# Editing a minibinder against uroporphyrinogen-III C-methyltransferase

The target is a uroporphyrinogen-III C-methyltransferase from Prolixibacteraceae, possibly one domain of the full protein.

Target sequence: MQNNHLISIVGAGPGDPELLTIRALRRIEEANVILYDALHGDEILELAAPVCRKIYAGKHYQDGQHQTERQDNIHRQLKEFALAGNKVVRLKAGDPFIFGRGAEELEFCLSEGLQVEVVPGITAGLAAATCFHIPVTLRGVNSMALFYTGHKRDGGFDDIEVVASVLNTHAPVMVYMGLKSLAYLSDELRNRGVSPEIPLQIVSRVGHPDQQIFTTNLGEVAEFLTRNDPPMPSMIILGSHARKLG

Starting binder, 91 residues: RSNFSNMSEEEREEYFEEVKEILEDMYDYYKAKLEDEDVDDAVFFEAEEELEFAYGRVDKADKSGKLSPEQADELEDMLDDFEDLIDEHSQ

Computed backbone of the complex, before any changes:
Amino acid sequence: MQNNHLISIVGAGPGDPELLTIRALRRIEEANVILYDALHGDEILELAAPVCRKIYAGKHYQDGQHQTERQDNIHRQLKEFALAGNKVVRLKAGDPFIFGRGAEELEFCLSEGLQVEVVPGITAGLAAATCFHIPVTLRGVNSMALFYTGHKRDGGFDDIEVVASVLNTHAPVMVYMGLKSLAYLSDELRNRGVSPEIPLQIVSRVGHPDQQIFTTNLGEVAEFLTRNDPPMPSMIILGSHARKLG
Amino acid sequence: RSNFSNMSEEEREEYFEEVKEILEDMYDYYKAKLEDEDVDDAVFFEAEEELEFAYGRVDKADKSGKLSPEQADELEDMLDDFEDLIDEHSQ
């Protein structure tokens, strides 16, 4: 084991370099190698030193180009660069532990005896709320908030009864990756007694220059989507007090 | 303030080829994964996230002059193909 390496699994936030943590910035500036698997904005990658290698981690090996799992390739490259003595940044959107594979990558590094840390980042749900002045909690109104993936599986949405119950306590739900299924999600929630009047915000492309917000409610969102095509990705924020202030 | 507007033609071409290669690898990878009848639903979420970041990067590169109009159009066509691939296999 080479003791002079470090793998930093870094949350890059929603895309705006000003929303990096100081620690994320320092690790990016110190890195010999940055491995990334999404096309992050050039501004974040350009914060690295000129000599830093910036490698798209999802490329297949030439000898295994047909069948290599993308995640296995990322794990292999993390190990190879670390064992070569590099300071490696594994750059991930948002926060590594919110609906991403950061935990899987951490577990791999630990199982291989590699020196690894995880650096928090601003997850898209919080960035969307804050950047558009939507409070997640209000004093005297709610004591919790829910992060939820809006992914529809066979048989519907996982834990939908819990989601409906949370909304009925006036707590907001931040729905990740739910835009394509949003009309169906709204129907399922309404069928479970969630008020059609509950505010619904669609925040598109947070952390990018063309970020924007669309305001509707649970009862009208299906019709809204027939007239509007919010760009992906969108964060959906539902809640009786999830409204833009000012 | 971005320094991208001062890139040489050779630097612009190298940037374009790097992004193009990444988009080709992404497309080939997800095409294979999404055509598998046993595909994990998480693969669709990953593909959508990568598509979003790729559109954003291409748009910024176009507006800052890191890509010629022809190069930007080519990459956007590739991204449109990737979006169609995802849509074809979703739901």
């Amino acid at each position: 084991m080479q003791n002079n390496h470090l793998i930093s699994i870094v949350g890059a936030g929603p895309g705006d370099p000003e929303l990096l943590t100081i620690r994320a910035l320092r690790r990016i500036e110190e890195a010999n190698v940055i491995l990334y698997d999404a096309l992050h904005g050039d501004e974040i990658l350009e914060l690295a030193a000129p000599v830093c290698r910036k490698i798209y981690a999802g490329k297949h090996y030439q000898d295994g180009q047909h069948q290599t799992e993308r995640q296995d390739n990322i794990h292999r490259q993390l190990k190879e660069f670390a064992l070569a003595g590099n300071k490696v940044v594994r750059l991930k959107a948002g926060d590594p532990f919110i609906f991403g594979r950061g935990a899987e990558e951490l577990e791999f590094c630990l199982s291989e005896g590699l020196q690894v840390e995880v650096v928090p980042g601003i997850t898209a749900g919080l960035a969307a709320a804050t950047c558009f002045h939507i409070p997640v909690t209000l004093r005297g109104v709610n004591s919790m908030a829910l992060f939820y993936t809006g992914h529809k599986r066979d048989g519907g949405f996982d834990d939908i009864e819990v989601v409906a119950s949370v909304l009925n306590t006036h707590a907001p739900v931040m729905v990740y990756m739910g835009l394509k299924s949003l009309a169906y999600l709204s129907d399922e929630l309404r069928n479970r007694g969630v008020s059609p009047e509950i505010p619904l915000q669609i925040v598109s492309r947070v952390g990018h220059p063309d970020q924007q917000i669309f305001t509707t409610n649970l009862g009208e969102v299906a019709e809204f989507l027939t007239r509007n095509d919010p760009p992906m990705p969108s964060m959906i924020i539902l809640g009786s007090h999830a409204r833009k202030l000012g | 303030r971005s320094n991208f507007s001062n890139m040489s033609e050779e630097e612009r071409e190298e940037y374009f080829e790097e992004v193009k290669e990444i988009l080709e690898d992404m497309y080939d990878y997800y095409k294979a994964k999404l055509e598998d009848e046993d595909v994990d639903d998480a693969v669709f979420f990953e593909a959508e996230e990568e598509l979003e970041f790729a559109y954003g990067r291409v748009d910024k590169a176009d507006k800052s002059g890191k890509l010629s109009p022809e190069q930007a159009d080519e990459l956007e066509d590739m991204l449109d193909d990737f979006e169609d691939l995802i849509d074809e296999h979703s739901q």

The site mixes nonpolar target residues, including Leu39, Phe99, Met177, Met232 and Pro233, with charged ones such as Asp42, Glu46, Arg70 and Lys180. In the starting design, the binder's first helix lay against target Leu39, Tyr56 and Arg70. Its second helix supplied most of the interface, with Phe45 on target His151 and Met177, and Phe53 on target Ala38, Leu39 and Ala93. A loop and the third helix added salt bridges.

Every structure and outcome here was computed by prediction, not measured in an assay. Each variant was made from, and compared with, the best design so far, called the template. Edits always refer to binder residues.

## 1. p.Ile22Val

With p.Ile22Val, the design ranked about the same, and the starting binder remained the template. In the first helix, Ile22 had rested against target Leu39 and Tyr56. Valine, one carbon smaller, reached only Tyr56, so the contact with Leu39 appeared dispensable here.

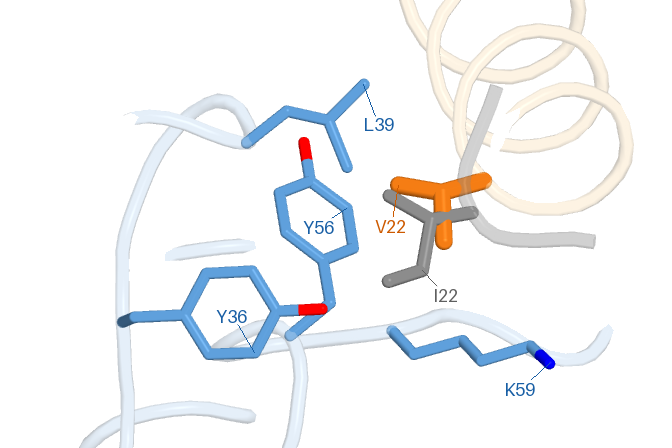
The p.Ile22Val edit near target Leu39 and Tyr56, with the old side chain gray, the new one orange and target residues blue, as in all the close-ups. Throughout, dashed lines are the polar contacts of just the one model drawn; some don't hold up in repeat predictions, and the text doesn't count them.

## 2. p.Asp25Ile

The edit p.Asp25Ile gave a better predicted binder and entered the template. Asp25, in the first helix, had only grazed target Lys59, whereas isoleucine packed against target Tyr56, Lys59 and His66. A branched hydrocarbon can cover aromatic rings and the stem of a lysine without the cost of burying a charge, which may explain the gain. The pose also shifted, bringing binder Phe53 onto target Pro233 and taking binder Ile22 off target Leu39.

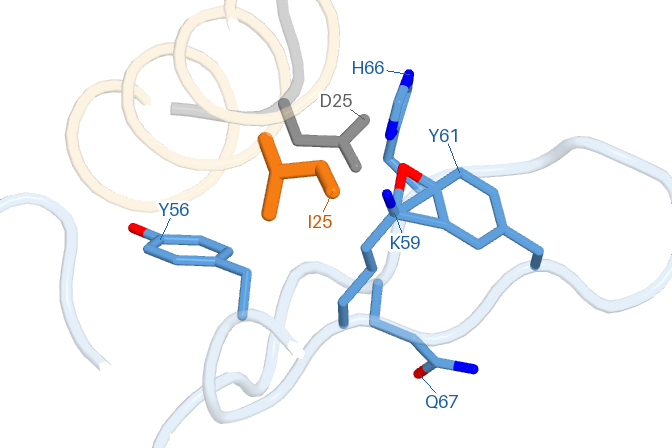
The p.Asp25Ile edit with target Tyr56, Lys59 and His66.

## 3. p.Glu21Val + p.Glu50Ile

The pair p.Glu21Val + p.Glu50Ile ranked worse and was dropped. No reliable binding pose emerged. In the template, binder Glu21 formed a salt bridge with target Lys59, while Glu50, in the second helix, bridged to target Arg70 and hydrogen-bonded to target Tyr56. Nonpolar side chains can do neither job. Losing these pairings plausibly caused the decline, though the two edits cannot be separated.

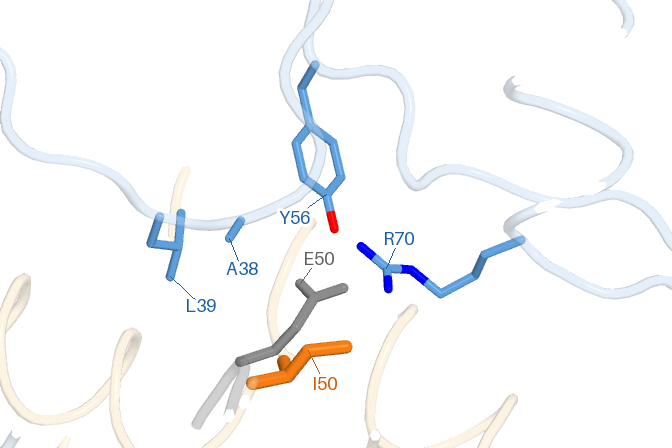
The p.Glu50Ile edit with target Ala38, Leu39, Tyr56 and Arg70.

## 4. p.Phe44Leu

No real change in rank followed p.Phe44Leu, and the template kept phenylalanine. Both side chains packed against target His151 from the second helix, suggesting that this contact did not require a ring. Elsewhere, the binder regained some packing on target Ala38 and Leu39 but lost salt bridges to target Lys180 and Arg205.

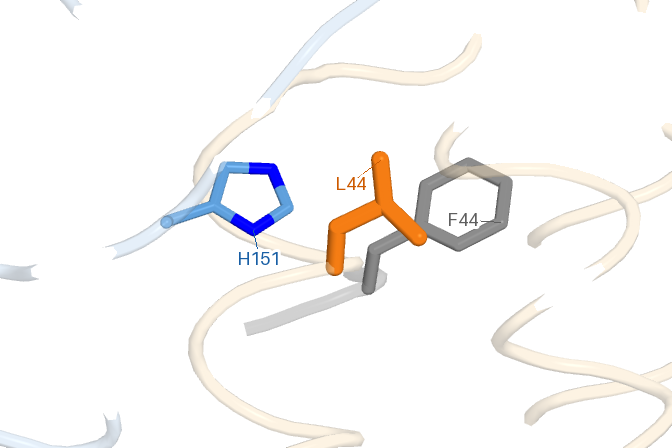
The p.Phe44Leu edit beside target His151.

## 5. p.Ile22Trp + p.Ile25Thr

Combining p.Ile22Trp + p.Ile25Thr produced a far poorer predicted binder, and both edits were discarded. The complex could no longer be modelled with confidence. The two isoleucines had shared target Tyr56, with Ile22 also touching target Tyr36 and Ile25 reaching target Lys59 and His66. Tryptophan may have crowded this patch, and the smaller, polar threonine may have covered it poorly. Either or both could be responsible.

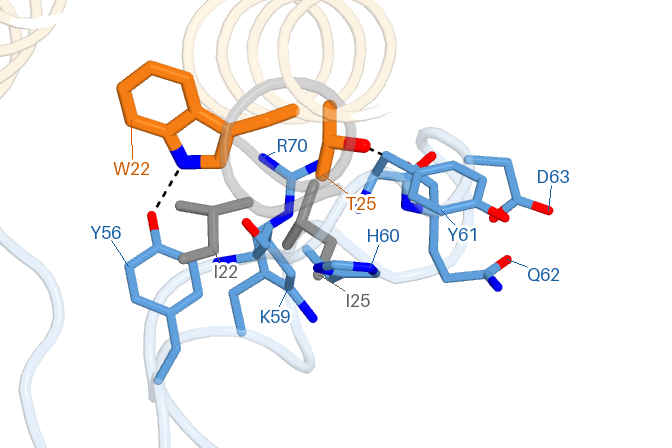
The p.Ile22Trp + p.Ile25Thr edits with target residues including Tyr56, Lys59 and Arg70.

## 6. p.Ile22Lys

The variant carrying p.Ile22Lys ranked worse, so isoleucine stayed. Lysine hydrogen-bonded to target Tyr36 and lay against target Leu39, but gave up isoleucine's packing on target Tyr56. Further away, binder Glu50 lost its salt bridge to target Arg70, and binder Asp40 came near the like-charged target Glu104. The new hydrogen bond apparently did not offset these changes on this template.

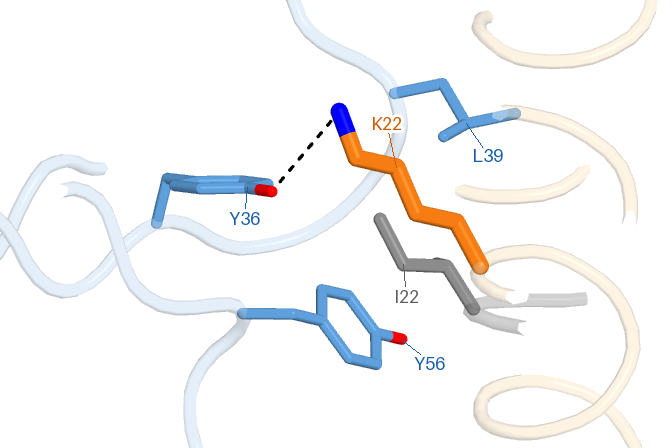
The p.Ile22Lys edit among target Tyr36, Leu39 and Tyr56.

## 7. p.Asp41Tyr + p.Glu52Ser

Together, p.Asp41Tyr + p.Glu52Ser ranked better and became part of the template. Both positions lie in the second helix. Binder Asp41 had formed a salt bridge with target Arg153; tyrosine instead packed against target Phe99, Thr149, His151 and Met177, a largely uncharged patch suited to a broad ring.

Binder Glu52 had lain against the nonpolar target residues Met177, Met232 and Pro233. Serine kept the proline contact and added a hydrogen bond to target His208. The pose shifted too, so the gain could reflect the new packing, the removal of a poorly placed charge, or the rearrangement.

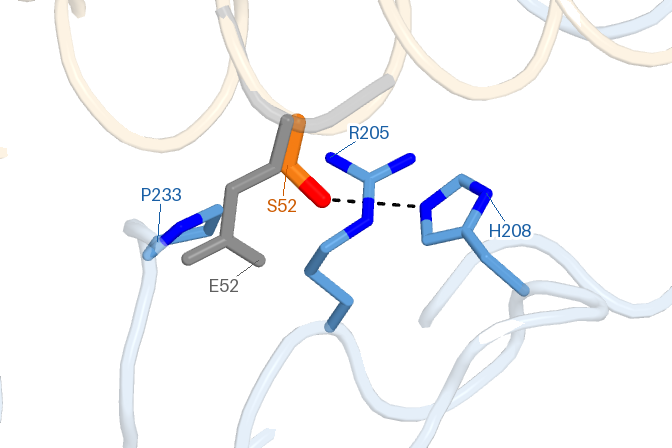
The p.Glu52Ser edit near target Arg205, His208 and Pro233, with the old binder laid onto the new pose.

## 8. p.Phe44Leu + p.Ala54Gly

A poorer predicted binder resulted from p.Phe44Leu + p.Ala54Gly, and neither edit was adopted. Leucine again preserved the contact with target His151. Binder Ala54, in the second helix, had packed on target Leu39, which glycine scarcely reached, and binder Met26 lost its contacts with target Leu39 and Tyr56. Thinner packing there may have mattered. However, the leucine had been neutral only on an earlier template, so glycine cannot be singled out.

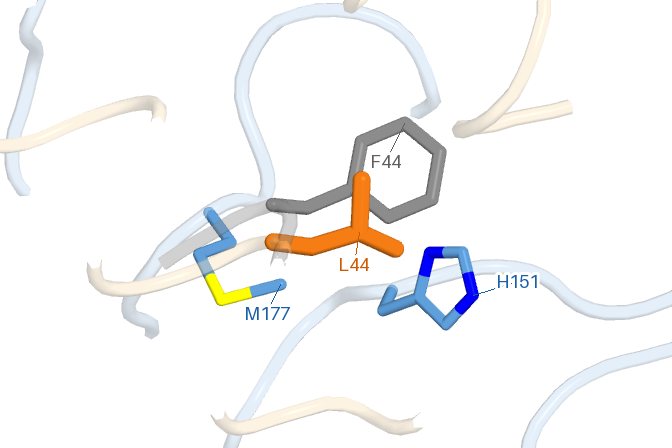
The p.Phe44Leu edit with target His151 and Met177.

## 9. p.Ile22Lys + p.Glu48His

The design with p.Ile22Lys + p.Glu48His ranked level with the template, which stayed as it was. This time binder Lys22 hydrogen-bonded to target Tyr36 while retaining both Leu39 and Tyr56, although binder Ile25 and Met26 slipped off that tyrosine. In the second helix, Glu48 had touched target Met177 and Met232, and histidine touched Met177 and Pro233. The edits may have offset each other, or each may have mattered little here.

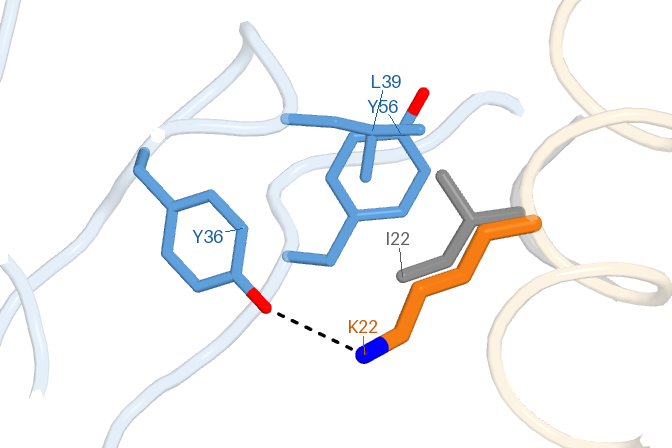
The p.Ile22Lys edit with target Tyr36, Leu39 and Tyr56.

## 10. p.Glu48His + p.Lys66Arg

The edits p.Glu48His + p.Lys66Arg made a better predicted binder, and both were carried forward. Binder His48 packed on target Met177 and Met232, as glutamate had, but a mostly neutral ring plausibly suits methionines better than a carboxylate does. In the binder's loop, Arg66 kept lysine's salt bridges to target Asp42 and Glu46 and added packing against Asp42. Binder Glu50 also regained its hydrogen bond to target Tyr56. Neither edit was tested alone, so the credit belongs to the pair.

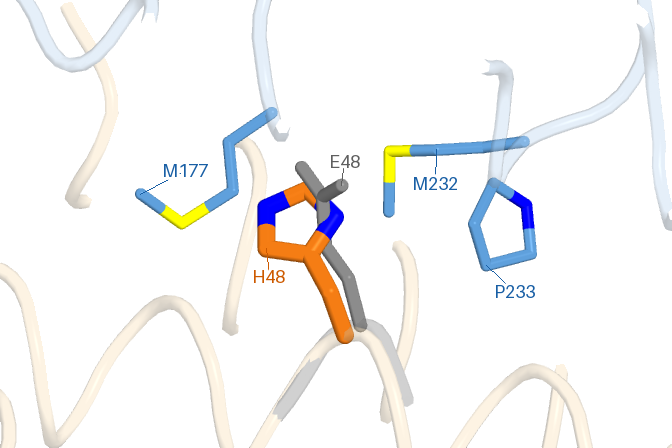
The p.Glu48His edit with target Met177, Met232 and Pro233.

## 11. p.Tyr15Phe + p.Tyr41Val

Rank was essentially unchanged by p.Tyr15Phe + p.Tyr41Val, and the template retained both tyrosines. Without its hydroxyl, binder residue 15, in the first helix, lost its hydrogen bond and packing with target Asp42. Binder Val41 still touched target Thr149 and His151 but fell short of Phe99 and Met177. The contacts do not explain why these losses cost so little. The result does caution against crediting the tyrosine ring for the gain in variant 7.

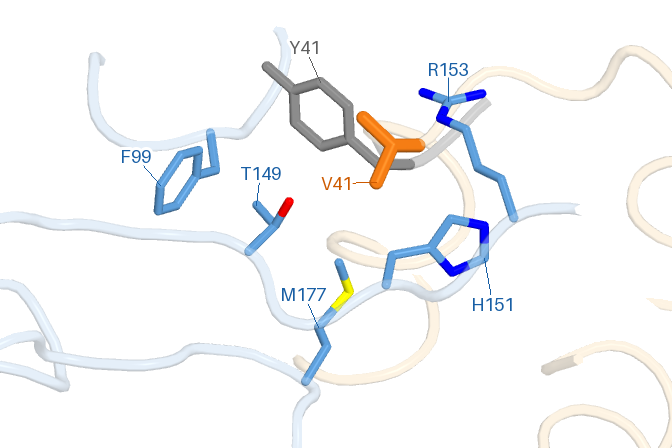
The p.Tyr41Val edit with target Phe99, Thr149, His151 and Met177.

## 12. p.Leu23Asn + p.Arg57His

With p.Leu23Asn + p.Arg57His, the design ranked far worse and was set aside. Its placement on the target became uncertain. Binder Leu23 and Arg57 had both packed against target Leu39, from the first and second helices respectively, and the arginine also touched target Gly41 and formed a salt bridge with Asp42. Asparagine is polar, and histidine lacks arginine's reach and dependable charge. The pair probably undermined one shared anchor, though each edit's part is unknown.

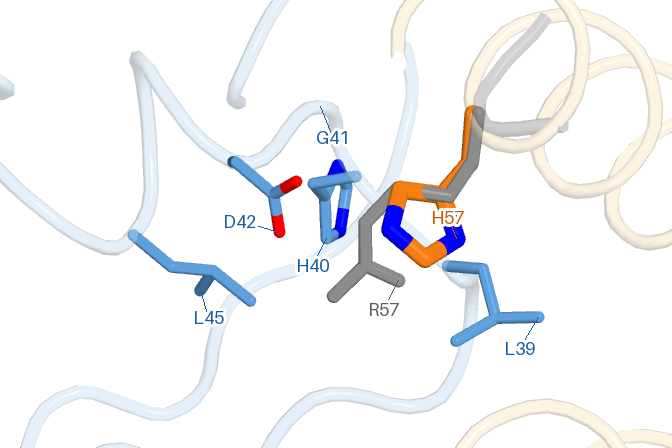
The p.Arg57His edit near target Leu39, Gly41 and Asp42, with the variant laid onto the template's pose.

## 13. p.Phe45Tyr + p.His48Glu

The combination p.Phe45Tyr + p.His48Glu was a far poorer predicted binder and was not kept. Binder Phe45 had nestled against target Phe99, Gly100, Tyr176 and Met177. In a shifted pose, tyrosine touched only target His151, while the restored Glu48 left the methionines and merely brushed target Lys180. Binder Tyr41 lost target Phe99 and Met177 as well. Earlier templates had accommodated Glu48, which hints that the added hydroxyl fitted the pocket badly, but this variant did not isolate it.

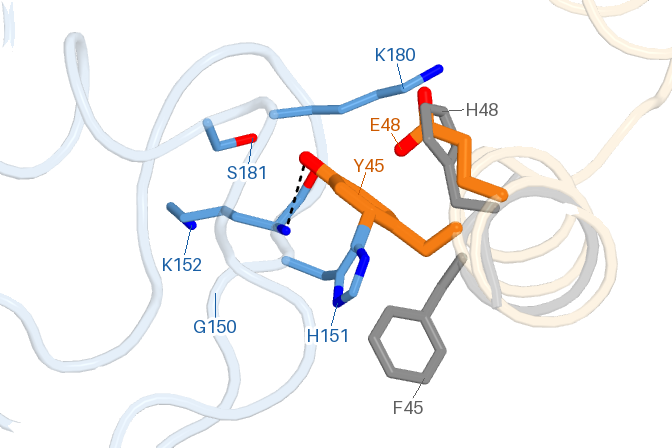
The p.Phe45Tyr + p.His48Glu edits near target His151 and Lys180, with the old binder laid onto the new pose.

## 14. p.Arg66Asn + p.Glu83Tyr

After p.Arg66Asn + p.Glu83Tyr, the design ranked worse, leaving the template in place. Short and uncharged, binder Asn66 made no lasting contact where arginine had bridged to target Asp42 and Glu46. In the third helix, Tyr83 kept glutamate's contact with target Met232 and added packing on Lys180. The lost salt bridges are a plausible cause, although the tyrosine may have contributed.

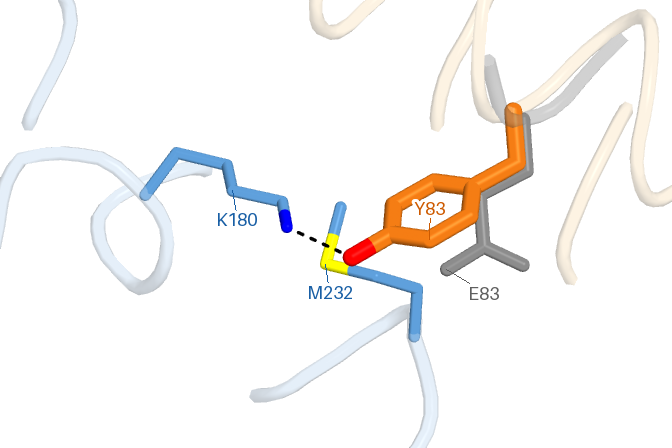
The p.Glu83Tyr edit with target Lys180 and Met232.

## 15. p.Ala54Gly + p.Asp59Gln

The variant with p.Ala54Gly + p.Asp59Gln ranked better and became the template. Binder Asp59, in the second helix, had no persistent partner. Glutamine packed against target Asp210 and hydrogen-bonded to it, as a neutral amide can where a second carboxylate would be repelled. Unlike in variant 8, binder Ala54 was already only skimming target Leu39, so glycine had little packing to lose. The contacts point toward glutamine as the source of the gain, but that remains an inference.

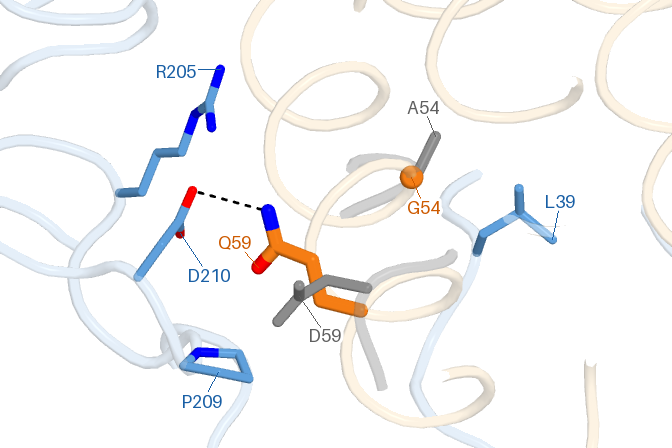
The p.Ala54Gly + p.Asp59Gln edits with target Leu39, Pro209 and Asp210.

## 16. p.Phe45Gln + p.Lys60His

Introducing p.Phe45Gln + p.Lys60His gave a poorer predicted binder, and the template was retained. Binder Gln45 touched target Phe99 and Met177 but lost Gly100 and Tyr176. Further along the second helix, His60 kept lysine's packing on target Glu43 and Pro209, while the salt bridge to Glu43 became a hydrogen bond. A less completely filled pocket and a lost charge pair could both have contributed.

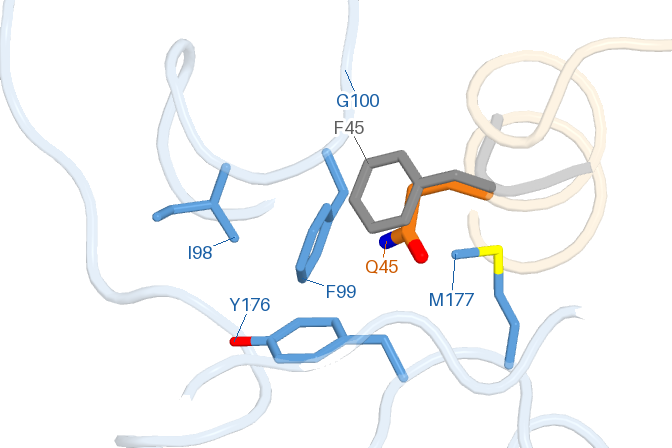
The p.Phe45Gln edit with target Phe99, Gly100, Tyr176 and Met177.

## The resulting design

The best design overall was variant 15, carrying p.Asp25Ile + p.Asp41Tyr + p.Glu48His + p.Glu52Ser + p.Ala54Gly + p.Asp59Gln + p.Lys66Arg. It ranked far better than the starting binder, and its interface was predicted with confidence.

Final sequence: RSNFSNMSEEEREEYFEEVKEILEIMYDYYKAKLEDEDVDYAVFFEAHEELSFGYGRVQKADKSGRLSPEQADELEDMLDDFEDLIDEHSQ

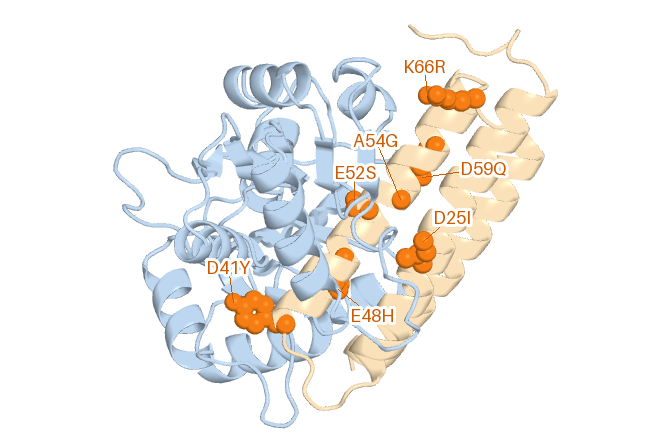
The whole final complex, with the target pale blue, the binder pale orange and the side chains that differ from the start as orange spheres.

## What this target wants from a binder

The predictions favored nonpolar packing at the heart of the interface. Binder Phe45 filled the pocket at target Phe99, Tyr176 and Met177, and both variants that put a more polar residue there ranked lower, each alongside a second edit. Binder Phe53, never edited, packed broadly from target Pro14 to Leu39 and His208. Medium-sized aliphatic residues at binder positions 22, 23 and 25 covered target Leu39 and Tyr56, with Ile25 the only gain traced to a single edit.

Around that core, the predictions favored complementary charges: long basic side chains at binder positions 57, 60 and 66 facing target Asp42, Glu43 and Glu46, and glutamates at binder positions 21 and 50 facing target Lys59 and Arg70. Binder positions 25, 41, 48, 52 and 59 all began acidic and ended with uncharged residues, although most changed in pairs. Positions 15, 41 and 44 appeared to tolerate somewhat smaller nonpolar side chains.

The predictions argued against acids facing the target's methionine patch or Asp210, and against stripping away established salt bridges. They also disfavored polar replacements for binder Leu23 or Phe45, and tryptophan at position 22 combined with threonine at 25. Most of these warnings rest on paired edits, so they describe regions more reliably than single residues.